A binder for this site on the MmyB-like transcription regulator ligand binding domain-containing protein of Bifidobacterium faces a mixed chemical problem. It must cover hydrophobic side chains on strands and a helix while accommodating nearby arginines and exposed loop backbone.

Target sequence: MEFQPMIHPRIHRTHPDIDQQDILEVWRNALVSAPVINSQGSRKVWLTLGFDGQGRLMELASVNDDARLWMVFHAMTPPSRKTLREFLTRGRD

Starting minibinder, 89 residues: DKLKNMLEFLAELFEEFADDPDFEEIQAMFRELYKKIDSLSDKELLEEALEILEEFIEIFEKNPKRYSYSLKLYRALYRKFKNLYEEIQ

Here is the predicted structure of the unmutated complex.
Amino acid sequence: MEFQPMIHPRIHRTHPDIDQQDILEVWRNALVSAPVINSQGSRKVWLTLGFDGQGRLMELASVNDDARLWMVFHAMTPPSRKTLREFLTRGRD
Amino acid sequence: DKLKNMLEFLAELFEEFADDPDFEEIQAMFRELYKKIDSLSDKELLEEALEILEEFIEIFEKNPKRYSYSLKLYRALYRKFKNLYEEIQ
């Protein structure tokens, strides 16, 4: 059972206010997840939105290798406008 | 304060509909809630937030194909806030 993703260490270096526990909280309690519309075929990027333990709304970006291993390579709070639009406008037309 | 942080971040989501007249009344409801954020109890904040989320969902449900992902997100938010509300009962 893969309840815990690998988390790229660069996230904390570039976002010192985001710890592994913050990311794990968002991951475990995700509100929504969806593939990025423009992701390339064999390498699909998934966007996730959720609240961390402090109540911050956070976006995560992750990839899944064929071995069912998830790697979170990006985290940001608050989510970017691009990410919010992805979740709000997808499915139109 | 976790709940107050969550409400501040909800404003980011609601802003995506700020210029749409179909959502003007709901935006006013949220602005009034935000003015009271420091004076209301957690129970009262959750009750108001749930009402606002329900109003958004009602509009989305009138055109579910147009709002399919907004529906998924706001229903998940409603469930999250509902669970928090029930935990404090």
């Amino acid at each position: 059972m893969e309840f815990q993703p690998m988390i790229h260490p660069r996230i904390h270096r570039t976002h010192p206010d985001i710890d592994q526990q913050d990311i794990l909280e968002v991951w475990r309690n995700a509100l929504v997840s969806a593939p990025v519309i423009n992701s390339q075929g064999s390498r699909k990027v998934w966007l996730t939105l959720g609240f961390d333990g402090q109540g911050r709304l956070m976006e995560l970006a992750s990839v899944n290798d064929d071995a069912r291993l998830w790697m979170v390579f990006h985290a940001m709070t608050p989510p970017s406008r691009k990410t919010l639009r992805e979740f709000l406008t997808r499915g139109r037309d | 304060d976790k709940l107050k942080n969550m409400l501040e971040f909800l404003a980011e989501l609601f802003e995506e509909f700020a210029d749409d007249p179909d959502f003007e009344e709901i935006q006013a409801m949220f602005r009034e809630l935000y003015k009271k954020i420091d004076s209301l109890s957690d129970k009262e904040l959750l009750e108001e937030a749930l009402e606002i989320l329900e109003e958004f969902i009602e509009i989305f449900e009138k055109n579910p194909k147009r709002y399919s992902y907004s529906l998924k997100l706001y229903r998940a938010l409603y469930r999250k806030f509902k669970n928090l509300y029930e935990e404090i009962q």

All structures and binding outcomes here are computed, and none has been checked by experiment. The binder meets the target mainly through its helices 1 and 4. Each round swaps binder residues in the template, the best design so far, and is compared with it.

## Round 1: F9I

With F9I, predicted binding is sharply reduced. In helix 1, F9 lies against target R56, L57 and P78, whereas the isoleucine variant has no reliable pose. A smaller, branched side chain probably cannot replace the ring's broad face.

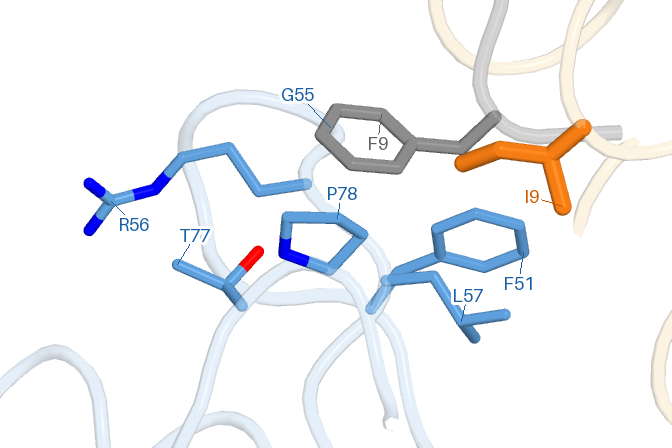
F9I beside target R56, L57 and P78, with the old side chain gray, the new one orange and target residues blue. Here and below, any dashes link polar atoms that lie close in one sampled model; the discussion ignores those that don't recur across predictions.

## Round 2: K65V

K65V leaves predicted binding essentially unchanged. This loop lysine only grazes target G91 and R92, and valine makes no lasting contact, so little seems at stake. The template stays.

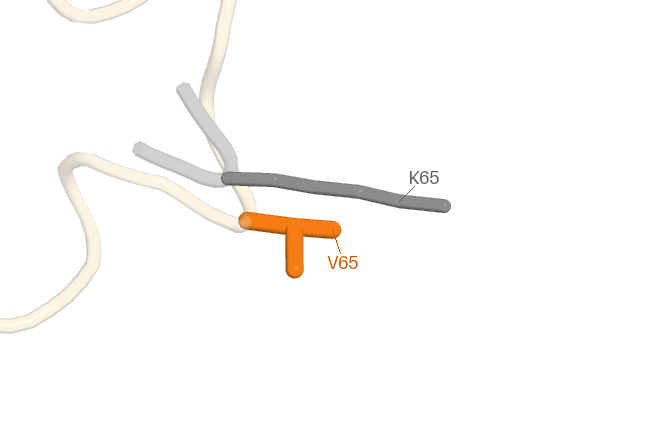
K65V, with no target residue near enough to draw.

## Round 3: K2Y

After K2Y, predicted binding is about the same. At the start of helix 1, tyrosine keeps lysine's contacts with target G53 and Q54 and adds G55. This glycine-rich turn may offer a ring little to grip, and K2 is retained.

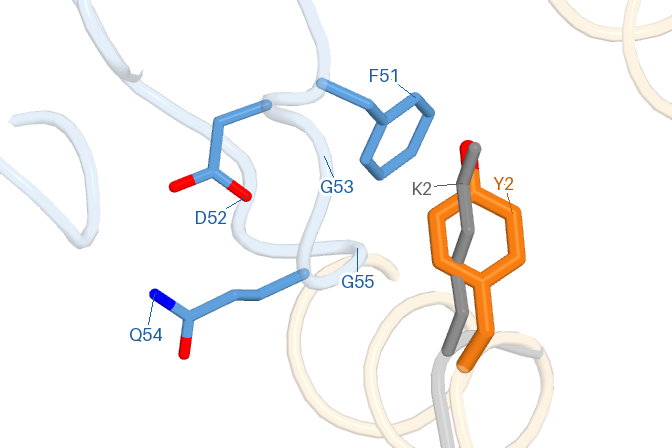
K2Y beside target G53, Q54 and G55.

## Round 4: L13I

L13I greatly improves predicted binding. In helix 1, leucine touches target L57 and L84, while isoleucine keeps only L57, so the contacts do not explain the gain. Its different branching may seat the helix better against this hydrophobic patch. The variant becomes the template.

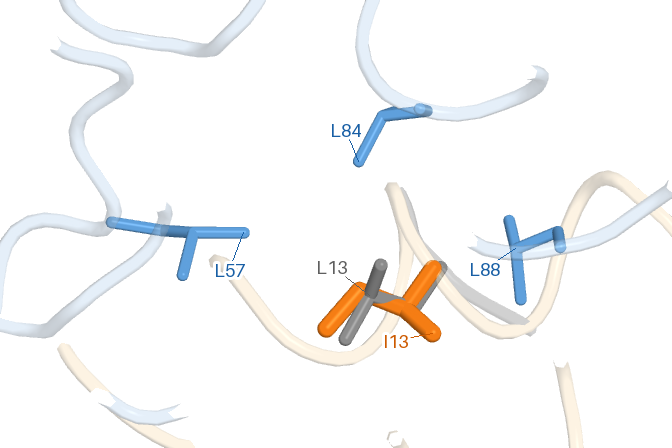
L13I among target L57, L84 and L88.

## Round 5: E16W+Y69S

With E16W+Y69S, predicted binding is improved again. In the template, helix 1's E16 forms salt bridges with target R85 and R92 and touches L88 and T89. Tryptophan instead spreads across R81, L84, R85, L88 and R90, plausibly because its ring suits both leucines and the flat ends of arginines.

In helix 4, Y69 rests on target L88 and R90 and hydrogen-bonds to the latter, whereas serine touches F87. Binder L10 also gains target F51, and binder E12 and I13 reach L84. Neither swap can be credited alone, and both are carried forward.

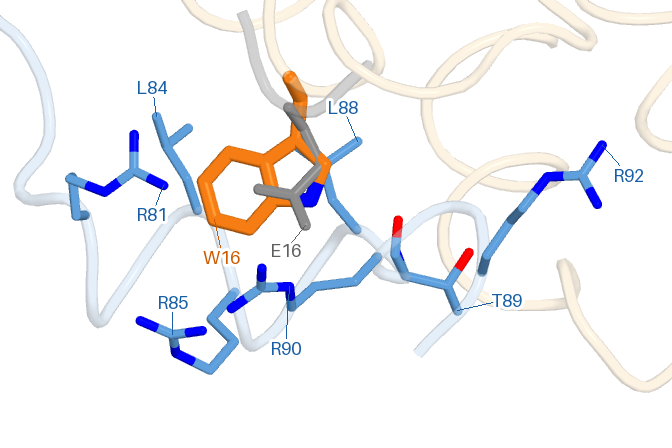
E16W with target R81, L84, R85, L88 and R90.

## Round 6: S69L+K80Q

S69L+K80Q reduces predicted binding substantially. Leucine extends position 69's contact from target F87 to A34 and R92, and glutamine settles against target L31, which K80 only brushed. Yet binder L10 loses target F51, and binder E12 loses its salt bridge to R81. These local gains may come at helix 1's expense.

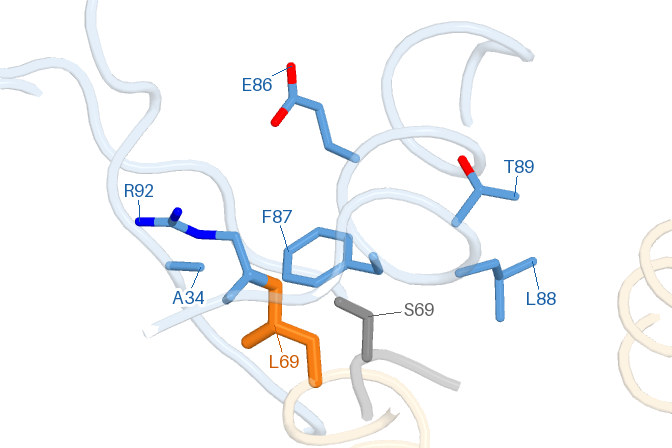
S69L near target A34, F87 and R92.

## Round 7: L73F

Predicted binding is greatly reduced by L73F. From helix 4, leucine nestles among target L31, V32 and L88, but phenylalanine yields no dependable pose. The space is hydrophobic, yet probably too tight for a rigid ring.

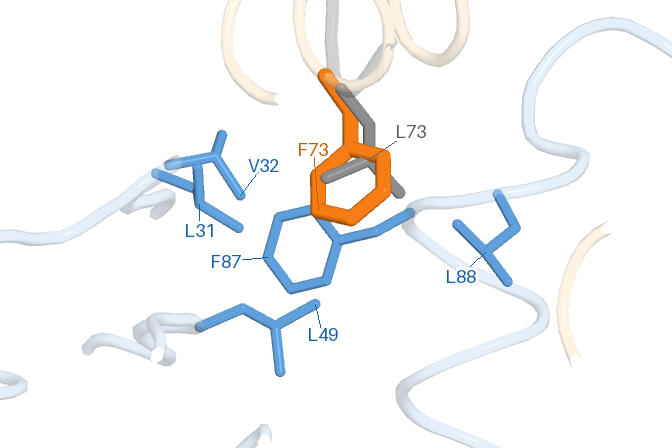
L73F among target L31, V32 and L88.

## Round 8: E87K

E87K leaves predicted binding effectively unchanged. Neither side chain at this helix 4 position holds a target contact, which probably explains why reversing the charge matters so little. The swap is not kept.

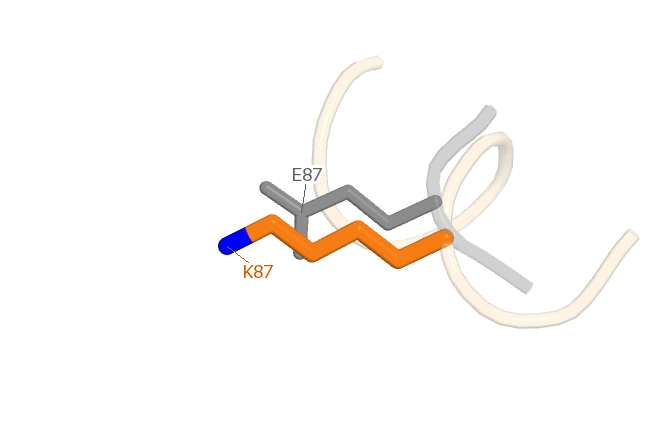
E87K, with no target residue within drawing range.

## Round 9: M6R+S69L

For M6R+S69L, predicted binding is reduced. In helix 1, arginine preserves methionine's contacts with target F51 and G55, including the backbone hydrogen bond to G55, but brings charge to a hydrophobic spot. L69 adds target A34 and R90 to F87, while binder L73 loses L88. Both variants containing S69L fare worse, which casts suspicion on it without isolating it.

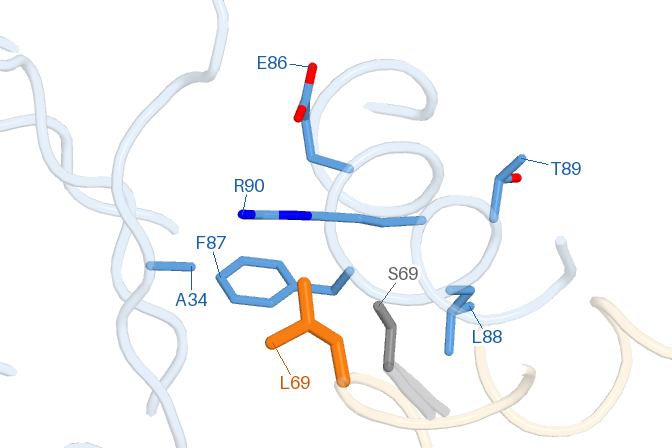
S69L near target A34, F87 and R90.

## Round 10: W16E+L77A

W16E+L77A brings a steep reduction in predicted binding. Glutamate restores a salt bridge to target R85 and still touches L88, but gives up tryptophan's packing on R81, L84 and R90. In helix 4, L77 covers target L31 and F51, while alanine scarcely reaches L31. Both swaps remove nonpolar surface, and either could be responsible.

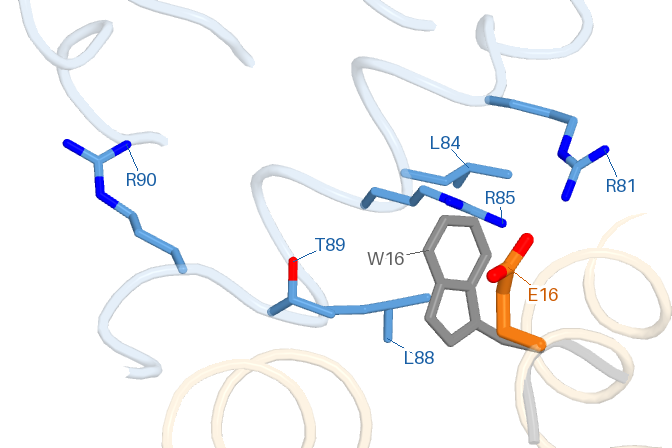
W16E with target R81, L84, R85 and L88.

## Round 11: F17L

F17L reduces predicted binding. This helix 1 position trades target T89 for L88, while binder E12 loses R81 and L84, and binder W16 loses R85. The phenylalanine may help hold its neighbours against the target helix.

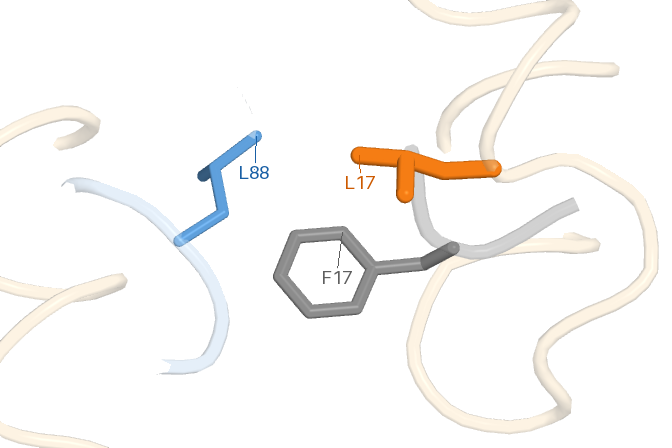
F17L near target L88, with the old binder laid onto the new pose.

## Round 12: Y67H

With Y67H, predicted binding is heavily reduced. Both side chains merely skim the target from helix 4, tyrosine at T89 and histidine at G91. Farther away, binder K2 and N5 shift their contacts from the target's G53 and Q54 toward G55. Direct contacts explain little, so tyrosine may support the binder's own fold.

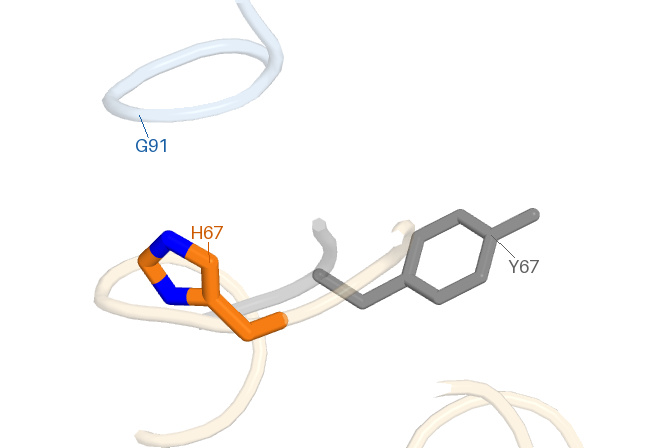
Y67H near target G91, with the old binder superposed on the new pose.

## Round 13: S70A

S70A makes no appreciable difference to predicted binding. In helix 4, serine hydrogen-bonds to the backbone of target T89. Alanine instead touches L88 and forms a backbone-to-backbone hydrogen bond with target F87, apparently an even trade. The template keeps serine.

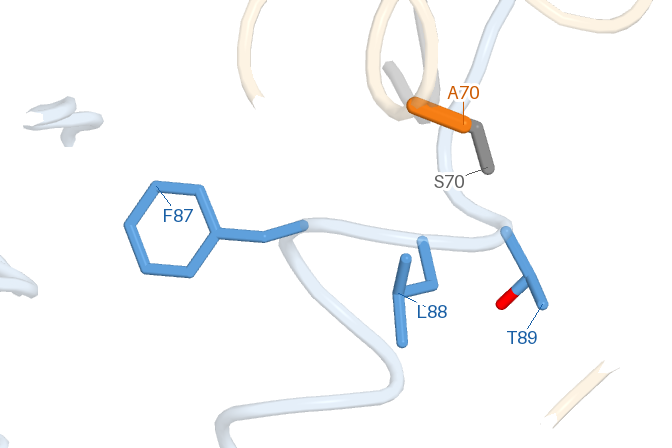
S70A beside target F87, L88 and T89.

## Round 14: P21Y

Predicted binding is markedly reduced with P21Y. Neither residue in this binder loop has a stable target contact, yet binder E12 loses R81 and L84, and binder W16 loses R85. Proline's rigidity may help position the end of helix 1.

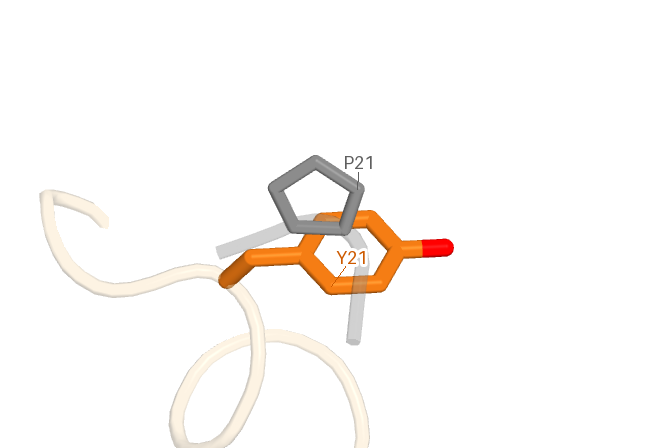
P21Y, with the old binder laid onto the new pose and no target residue near enough to draw.

## Round 15: F9Y

Under F9Y, predicted binding is practically unchanged. Tyrosine lies on target R56, L57 and P78 just as phenylalanine does. Set beside round 1, this suggests that the ring matters and an added hydroxyl is tolerated. F9 remains.

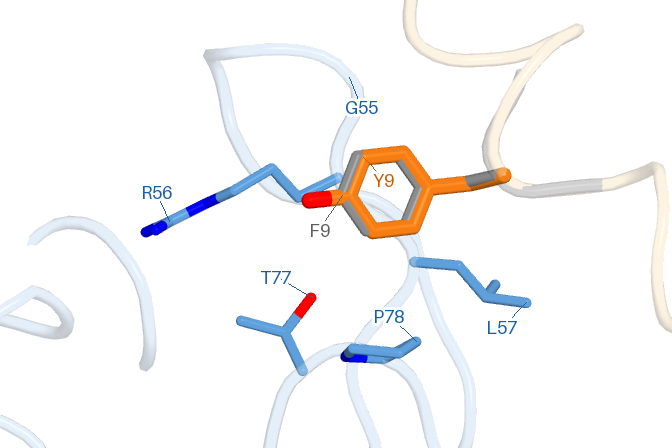
F9Y beside target R56, L57 and P78.

## Round 16: M6Y+L77M

M6Y+L77M strongly reduces predicted binding. Tyrosine still touches target F51 and G55 but lacks the backbone hydrogen bond to G55. M77 keeps target L31 and loses F51, as does binder L10. Packing around F51 appears disturbed, though the swaps cannot be separated.

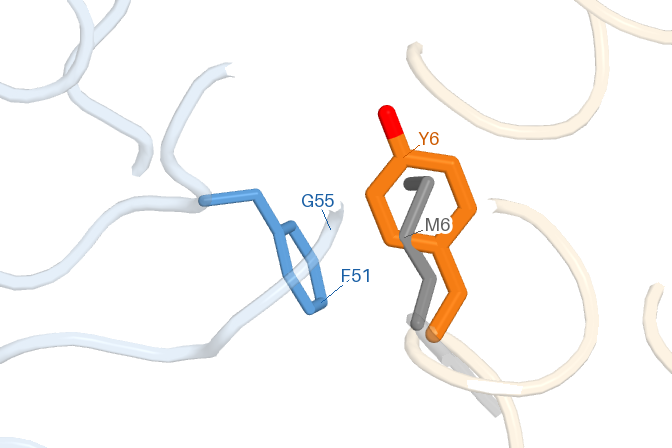
M6Y beside target F51 and G55.

## Round 17: F9L+F17K

With F9L+F17K, predicted binding is severely reduced. No credible pose emerges to replace F9's contacts with target R56, L57 and P78 or F17's with T89. Earlier rounds suggest that losing either ring is costly, so both swaps may contribute.

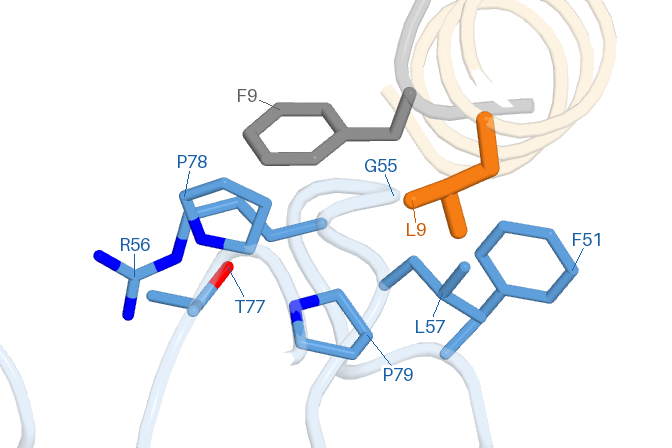
F9L near target R56, L57 and P78, with the variant laid onto the earlier design's pose.

## What the target wants

The best design is the round 5 template, L13I+E16W+Y69S. Its modelled interface is confident, and its predicted binding is greatly improved over the start.

Final sequence: DKLKNMLEFLAEIFEWFADDPDFEEIQAMFRELYKKIDSLSDKELLEEALEILEEFIEIFEKNPKRYSSSLKLYRALYRKFKNLYEEIQ

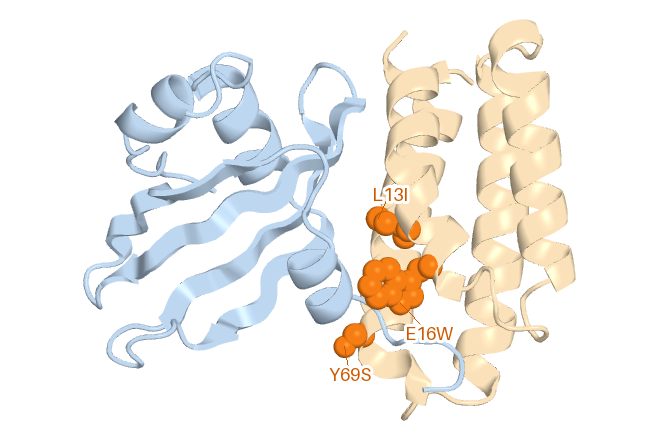
The final complex, with the target pale blue, the binder pale orange and side chains that differ from the start as orange spheres.

On binder helix 1, the predictions favor an aromatic ring at 9 against target R56, L57 and P78, isoleucine at 13 against L57, L84 and L88, and phenylalanine at 17. They favor tryptophan at 16 across the target's arginine-rich helix, though only in combination with serine at 69. Binder M6, L10 and L77 cover target F51, while binder E12 pairs with R81.

On helix 4, they favor leucine at 73 against target L31, V32 and L88, and serine or alanine at 70. The swaps tried at binder positions 2, 65 and 87 matter little.

The predictions argue against losing the rings at 9 or 17, placing phenylalanine at 73, or replacing P21 or Y67 just because they make little target contact. Leucine at 69 and changes at 6 or 77 also look unfavorable, although these appear only in paired swaps.